Designing a nanobody against an archaeal LAGLIDADG protein

A tryptophan sits in a loop near the start of the target, an archaeal homing endonuclease LAGLIDADG domain-containing protein. Together with a short strand and one face of a helix, it forms the site considered here. All structures and outcomes below come from computation, not from measurement.

Target sequence: MRVDWNRHPVSVHSDDKEELERLVNFLKLKYSIRKRSLVMEDREEGGFLFFLYQPCDPRWVAEFMNL

Starting nanobody: EVQLQASGGGLVQAGGSLRLSCAASGRTLYVIDMAWFRQAPGKEREFVTAINRYTGDTSYTDSVKGRFTISRDNAKNTVYLEMNSLKPEDTAVYYCATNRIFYSYVPTSESQYAYWGQGTQVTVSS

Structure prediction before any mutation:
Amino acid sequence: MRVDWNRHPVSVHSDDKEELERLVNFLKLKYSIRKRSLVMEDREEGGFLFFLYQPCDPRWVAEFMNL
Amino acid sequence: EVQLQASGGGLVQAGGSLRLSCAASGRTLYVIDMAWFRQAPGKEREFVTAINRYTGDTSYTDSVKGRFTISRDNAKNTVYLEMNSLKPEDTAVYYCATNRIFYSYVPTSESQYAYWGQGTQVTVSS
């Protein structure tokens, strides 16, 4: 999984769709992140991605990684 | 915008020790991984070590394992490289670098680092 803050909008990538769905739920329930795309196939790089349309703190990503 | 300042290089005899510092300034919330690369004369720049500032996860190239230790001080937005048991082959310009991509592993490829500081010279005499 990776989160890319160089992109506008910010993109989140993984080969594991279920990991992305868990991250989406984590950000929604704990940090009220609601402005995002659905999880979709990444036709360019393979795997899956979604976009974030509101700020996401890298510390929240680190917290998710430790679950 | 992020700026990186590397320091602590110098001349030391083989078996000696040095500590390098890399301080980040500017928009440091998105400074994710901080890495050290080195370049010896006539050679390509190579990965030495890196740390994720938020997870604390580290990676080391094989030739420095057990001799070098990377650490972080997030209050100062600084990473340190403690270099022990230095060898003449450790002689190089040491560069610090960072990225704005949160990987689930510690990246070790030069192309994964977009922001680079100036180098600091380390010279190990026999």

Numbering is sequential along each chain and follows no antibody scheme. The tryptophan is target W5, the strand spans R2 to D4, and the helix presents P58, R59, V61, A62 and M65. Each variant mutates the parent, meaning the best nanobody so far.

In the binder's CDR3, R100 lies against target W5 and hydrogen-bonds to its backbone, while Y103 rests on target R2. What happens with R to E at position 100 and Y to R at position 103?

Result: The calculation strongly disfavors the pair. E100 keeps only the main-chain bond to W5, R103 merely grazes target M1 and R2, and binder F102 trades target W5 and P58 for V3. Lost packing may be responsible, though neither mutation is isolated.

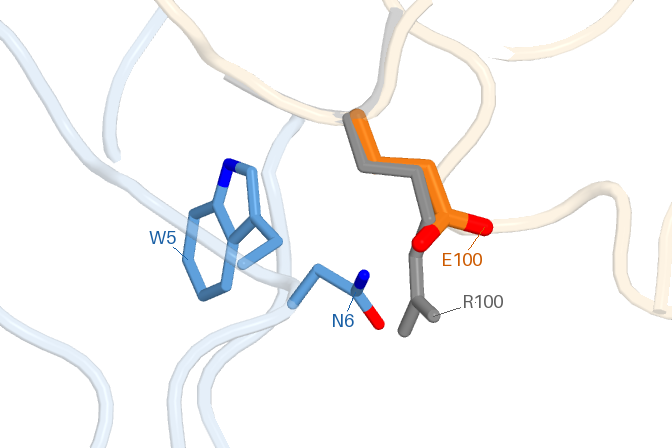
R to E at position 100 beside target W5 and N6, with the old side chain gray, the new one orange and target residues blue. Throughout, dashed lines are the polar contacts of just the one model drawn; the discussion ignores those that don't recur across predictions.

Binder L29, in CDR1, touches target P58, while S104, in CDR3, hydrogen-bonds to target M1 and contacts M1 and M65. How do L to S at position 29 and S to E at position 104 fare?

Result: They are predicted to diminish binding greatly. No reliable bound structure emerges, so contacts cannot show which mutation is responsible.

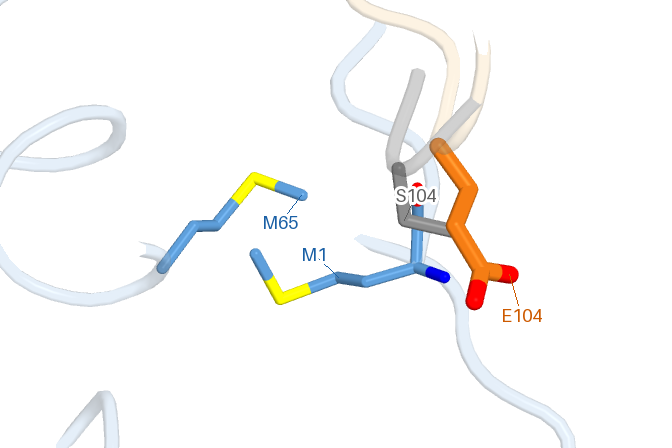
S to E at position 104, near target M1 and M65.

Binder Y54, in CDR2, lies against target P58 and R59. What does Y to L at position 54 do?

Result: This variant is heavily disfavored and cannot be placed confidently on the target. Leucine may lack the broad, flat surface that covers this end of the helix.

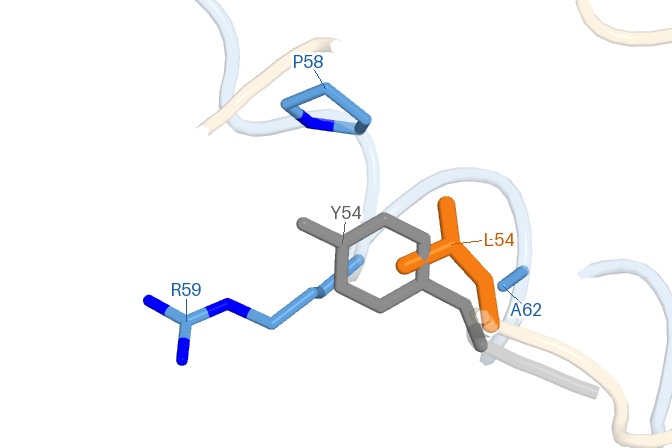
Y to L at position 54, near target P58, R59 and A62.

Binder L29 meets target P58. What follows from L to F at position 29?

Result: The mutation is predicted to diminish binding. F29 reaches target D57 as well as P58, but binder S104 stops packing against target M1. The larger ring may shift the fit elsewhere.

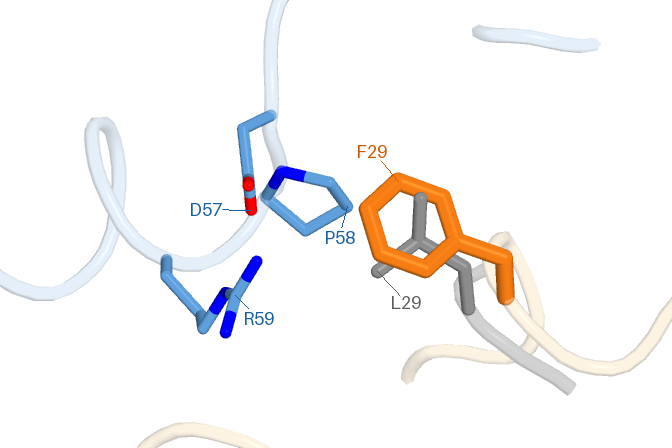
L to F at position 29, near target D57, P58 and R59.

Binder I101, in CDR3, rests on R2 and D4 of the target strand. How does I to Y at position 101 compare?

Result: The calculation strongly disfavors it and finds no dependable pose. Tyrosine may be too bulky, or less suited than branched isoleucine to lying along this strand.

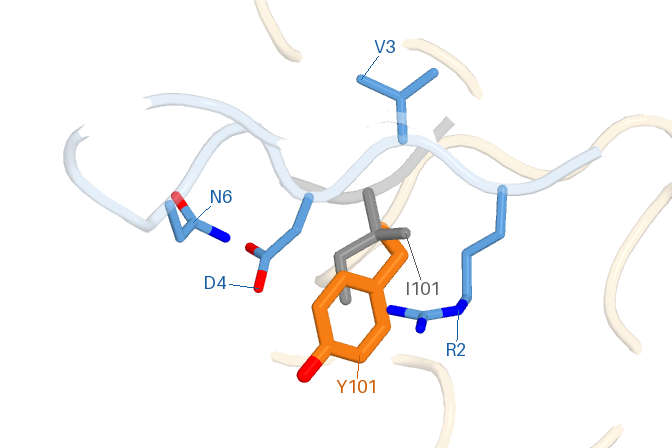
I to Y at position 101, near target R2, V3, D4 and N6.

Binder A114, in CDR3, has no consistent target contact. What comes of A to K at position 114?

Result: Lysine is predicted to boost binding, and this variant becomes the parent. K114 only brushes target N6, so the contacts leave the gain largely unexplained.

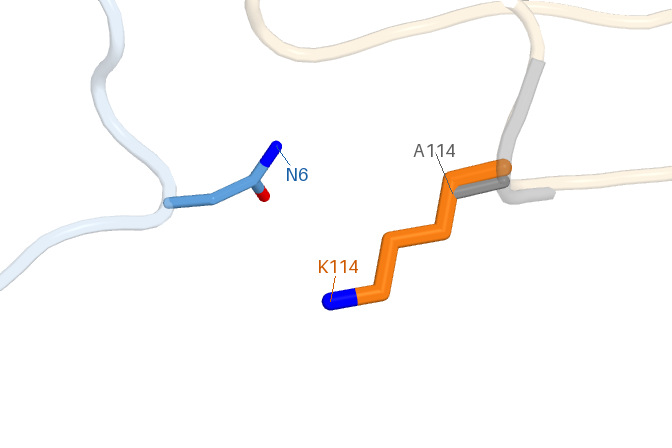
A to K at position 114, near target N6.

Binder R100 bonds to and lies against target W5, and K114 brushes target N6. What happens with R to L at position 100 and K to L at position 114?

Result: Predicted binding diminishes sharply. L100 touches N6 but retains only the main-chain bond to W5, and L114 still grazes N6. Binder F102 again loses target W5 and P58, hinting that arginine helps seat its neighbor.

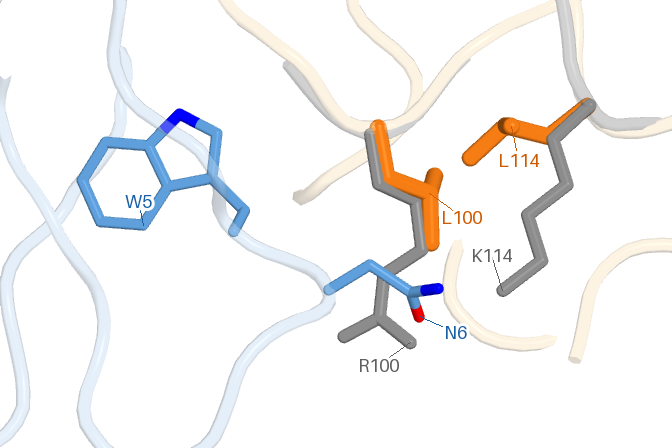
R to L at position 100 and K to L at position 114, near target W5 and N6.

Binder Y54 covers target P58 and R59. How does Y to K at position 54 fare?

Result: The variant is strongly disfavored, with no trustworthy pose. Lysine, like leucine, removes the ring, and its charge may also repel R59.

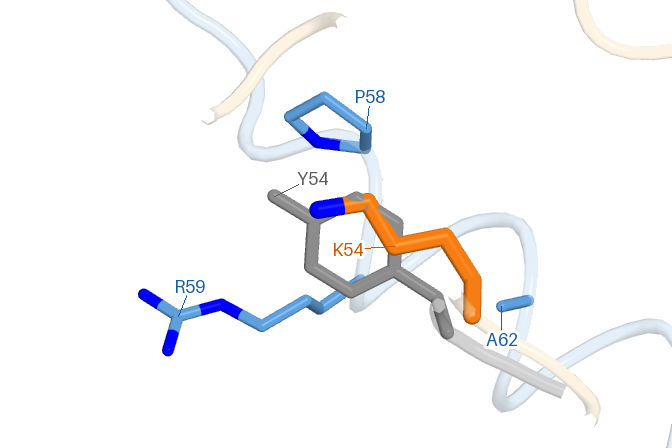
Y to K at position 54, near target P58, R59 and A62.

Binder Y115, in CDR3, lightly touches target N6. What does Y to N at position 115 do?

Result: The calculation disfavors it. N115 makes no lasting contact, and although binder R100 gains a hydrogen bond to N6, binder S104 loses target M65. The tyrosine may help shape CDR3.

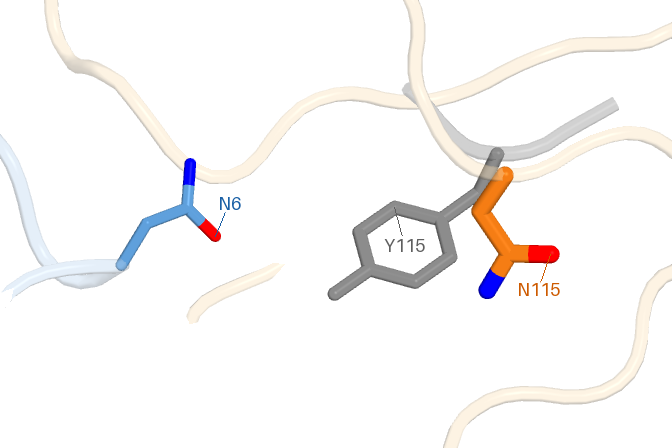
Y to N at position 115, near target N6.

Binder Y30, in CDR1, contacts target W5 and P58. What follows from Y to P at position 30?

Result: Proline is favored by the calculation and joins K114 in the parent. P30 keeps both contacts, binder I32 gains W5, and binder L29 loses P58. An aromatic ring appears unnecessary here, and the gain may reflect a small rearrangement of CDR1.

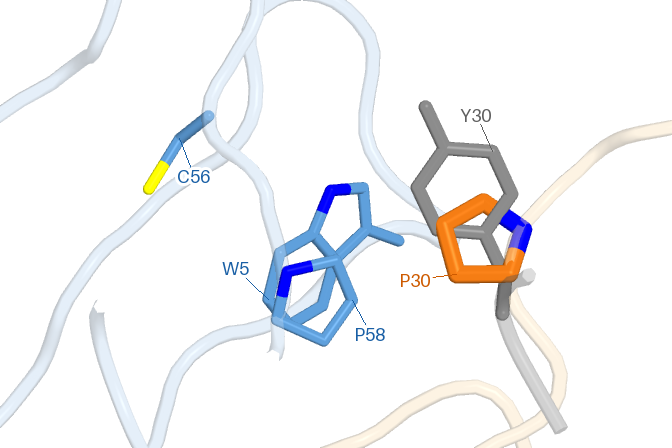
Y to P at position 30, near target W5, C56 and P58.

Binder Y54 rests on target P58 and R59, while R100 contacts target W5 and shares a main-chain bond with it. How do Y to W at position 54 and R to L at position 100 compare?

Result: Together they are predicted to diminish binding greatly, leaving the pose uncertain. L100 also appears in an earlier disfavored pair, so tryptophan cannot be judged separately.

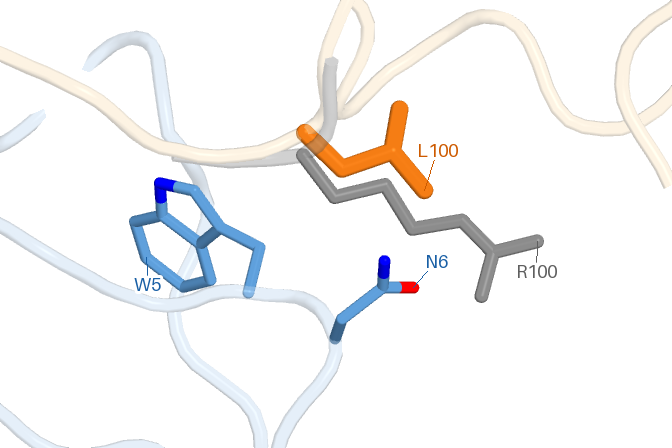
R to L at position 100, near target W5 and N6.

Binder P30 touches target W5 and P58. What comes of P to F at position 30?

Result: Predicted binding is essentially unchanged, and the parent keeps proline. F30 holds both contacts, while binder L29 regains P58 and S104 regains packing with target M1. This position seems to tolerate quite different shapes.

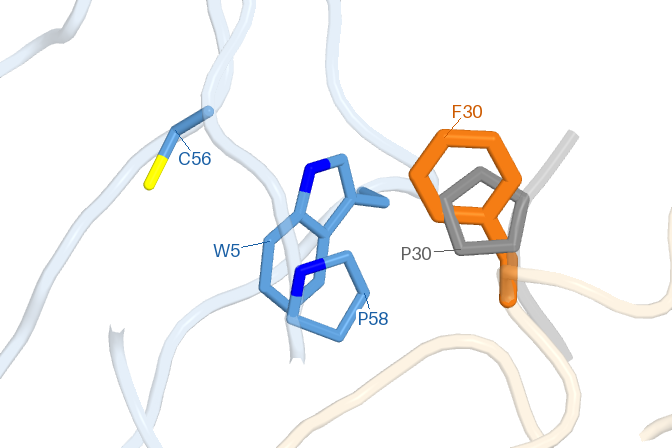
P to F at position 30, near target W5, C56 and P58.

Binder P30 meets target W5 and P58, whereas the binder's own D57, in CDR2, has no stable target contact. What happens with P to E at position 30 and D to N at position 57?

Result: The pair is predicted to boost binding, and both mutations enter the parent. E30 touches only W5, and N57 still lacks a steady partner. Binder L29 returns to P58, I32 leaves W5, and N99 gains a hydrogen bond to target N6. That bond may contribute, but neither mutation can be credited alone.

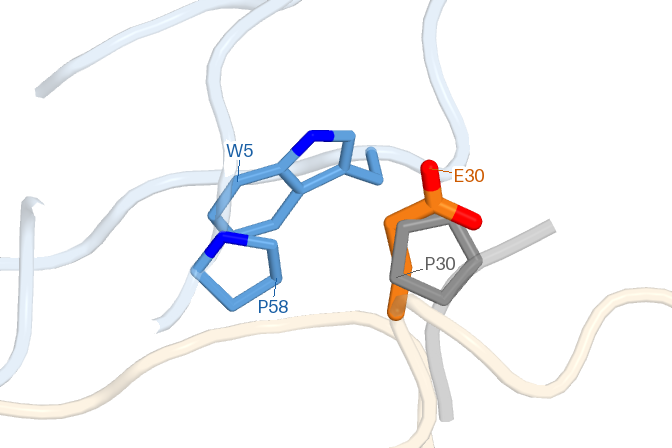
P to E at position 30, near target W5 and P58.

Binder S104 hydrogen-bonds to the backbone of target M1. What does S to T at position 104 do?

Result: The calculation shows no clear preference, so serine stays. T104 makes the same bonds, probably because it preserves both the main-chain pairing and a small hydroxyl-bearing side chain.

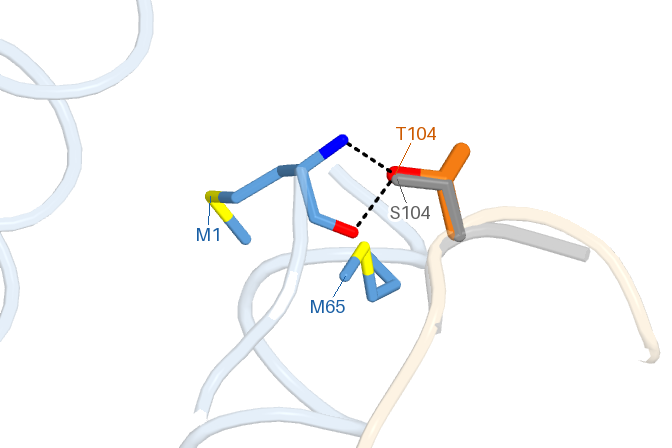
S to T at position 104, near target M1 and M65.

Binder R100 holds target W5 through packing and hydrogen bonds, and I101 lies on target R2 and D4. How do R to I at position 100 and I to H at position 101 fare?

Result: This combination is heavily disfavored and yields no convincing complex. Either mutation, or both, could disturb the pairing of CDR3 with the target strand.

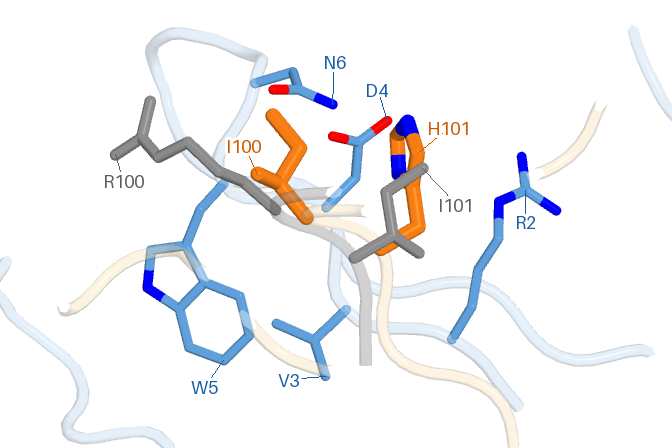
R to I at position 100 and I to H at position 101, laid onto the parent's pose beside target R2 through N6.

Binder Y103 lies against target R2. What follows from Y to M at position 103?

Result: Methionine is predicted to diminish binding greatly. It still touches R2, but binder T55, N99 and F102 lose target A62, N6 and P58, respectively. A flat ring against the arginine may steady the wider interface in a way flexible chains do not.

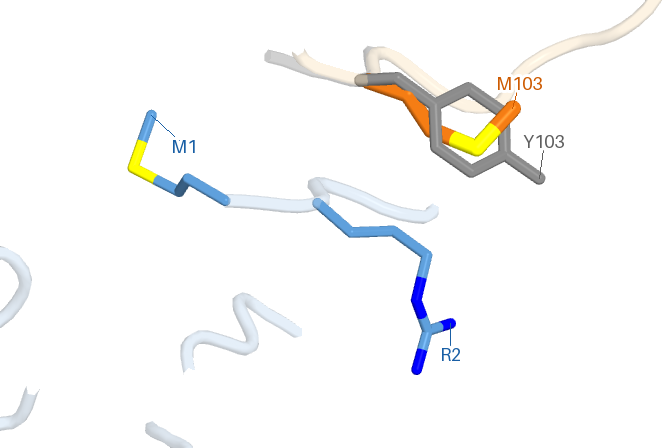
Y to M at position 103, near target M1 and R2.

Binder I101 contacts target R2 and D4, and Y115 now hydrogen-bonds to target N6. What happens with I to V at position 101 and Y to A at position 115?

Result: The calculation strongly disfavors the pair and gives no reliable pose. Valine offers less packing surface and alanine has no hydroxyl, so either loss could matter.

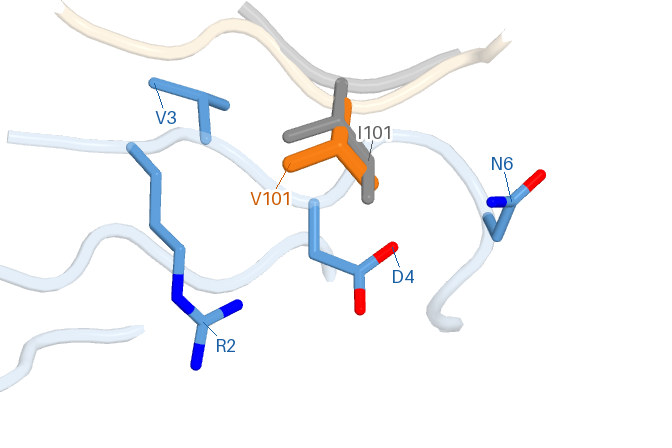
I to V at position 101, near target R2, V3, D4 and N6.

The best design carries E30, N57 and K114, and is predicted to bind far better than the starting nanobody, with a confidently modelled interface.

Final nanobody: EVQLQASGGGLVQAGGSLRLSCAASGRTLEVIDMAWFRQAPGKEREFVTAINRYTGNTSYTDSVKGRFTISRDNAKNTVYLEMNSLKPEDTAVYYCATNRIFYSYVPTSESQYKYWGQGTQVTVSS

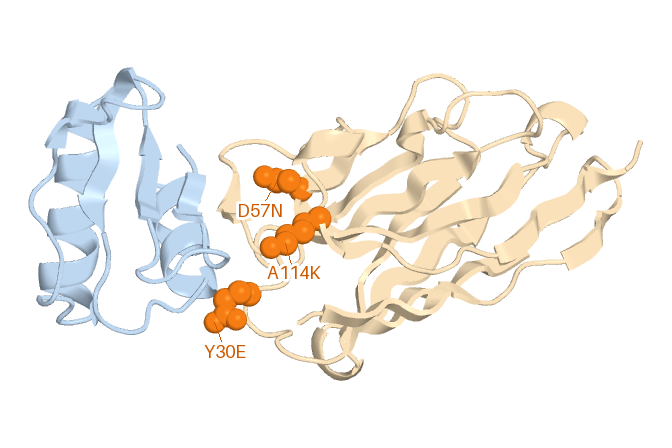
The final complex, with the target pale blue, the binder pale orange and side chains that differ from the start as orange spheres.

The predictions favor a CDR3 whose backbone pairs with target W5, V3 and M1 through binder positions 100, 102 and 104. Along it they favor arginine at 100, isoleucine at 101, tyrosine at 103, and serine or threonine at 104. Binder F102, never mutated here, bridges target W5 and the helix.

Around this core, the predictions favor binder Y54 on target P58 and R59, leucine over phenylalanine at 29, and Y115 beside target N6. Lysine is preferred to alanine at 114. Position 30 accepts varied side chains that keep touching W5, with glutamate favored in combination with binder N57. The changes to avoid, by these calculations, are removing the rings at 54, 103 or 115, placing tyrosine at 101, and probably replacing R100, though that evidence comes only from paired mutations.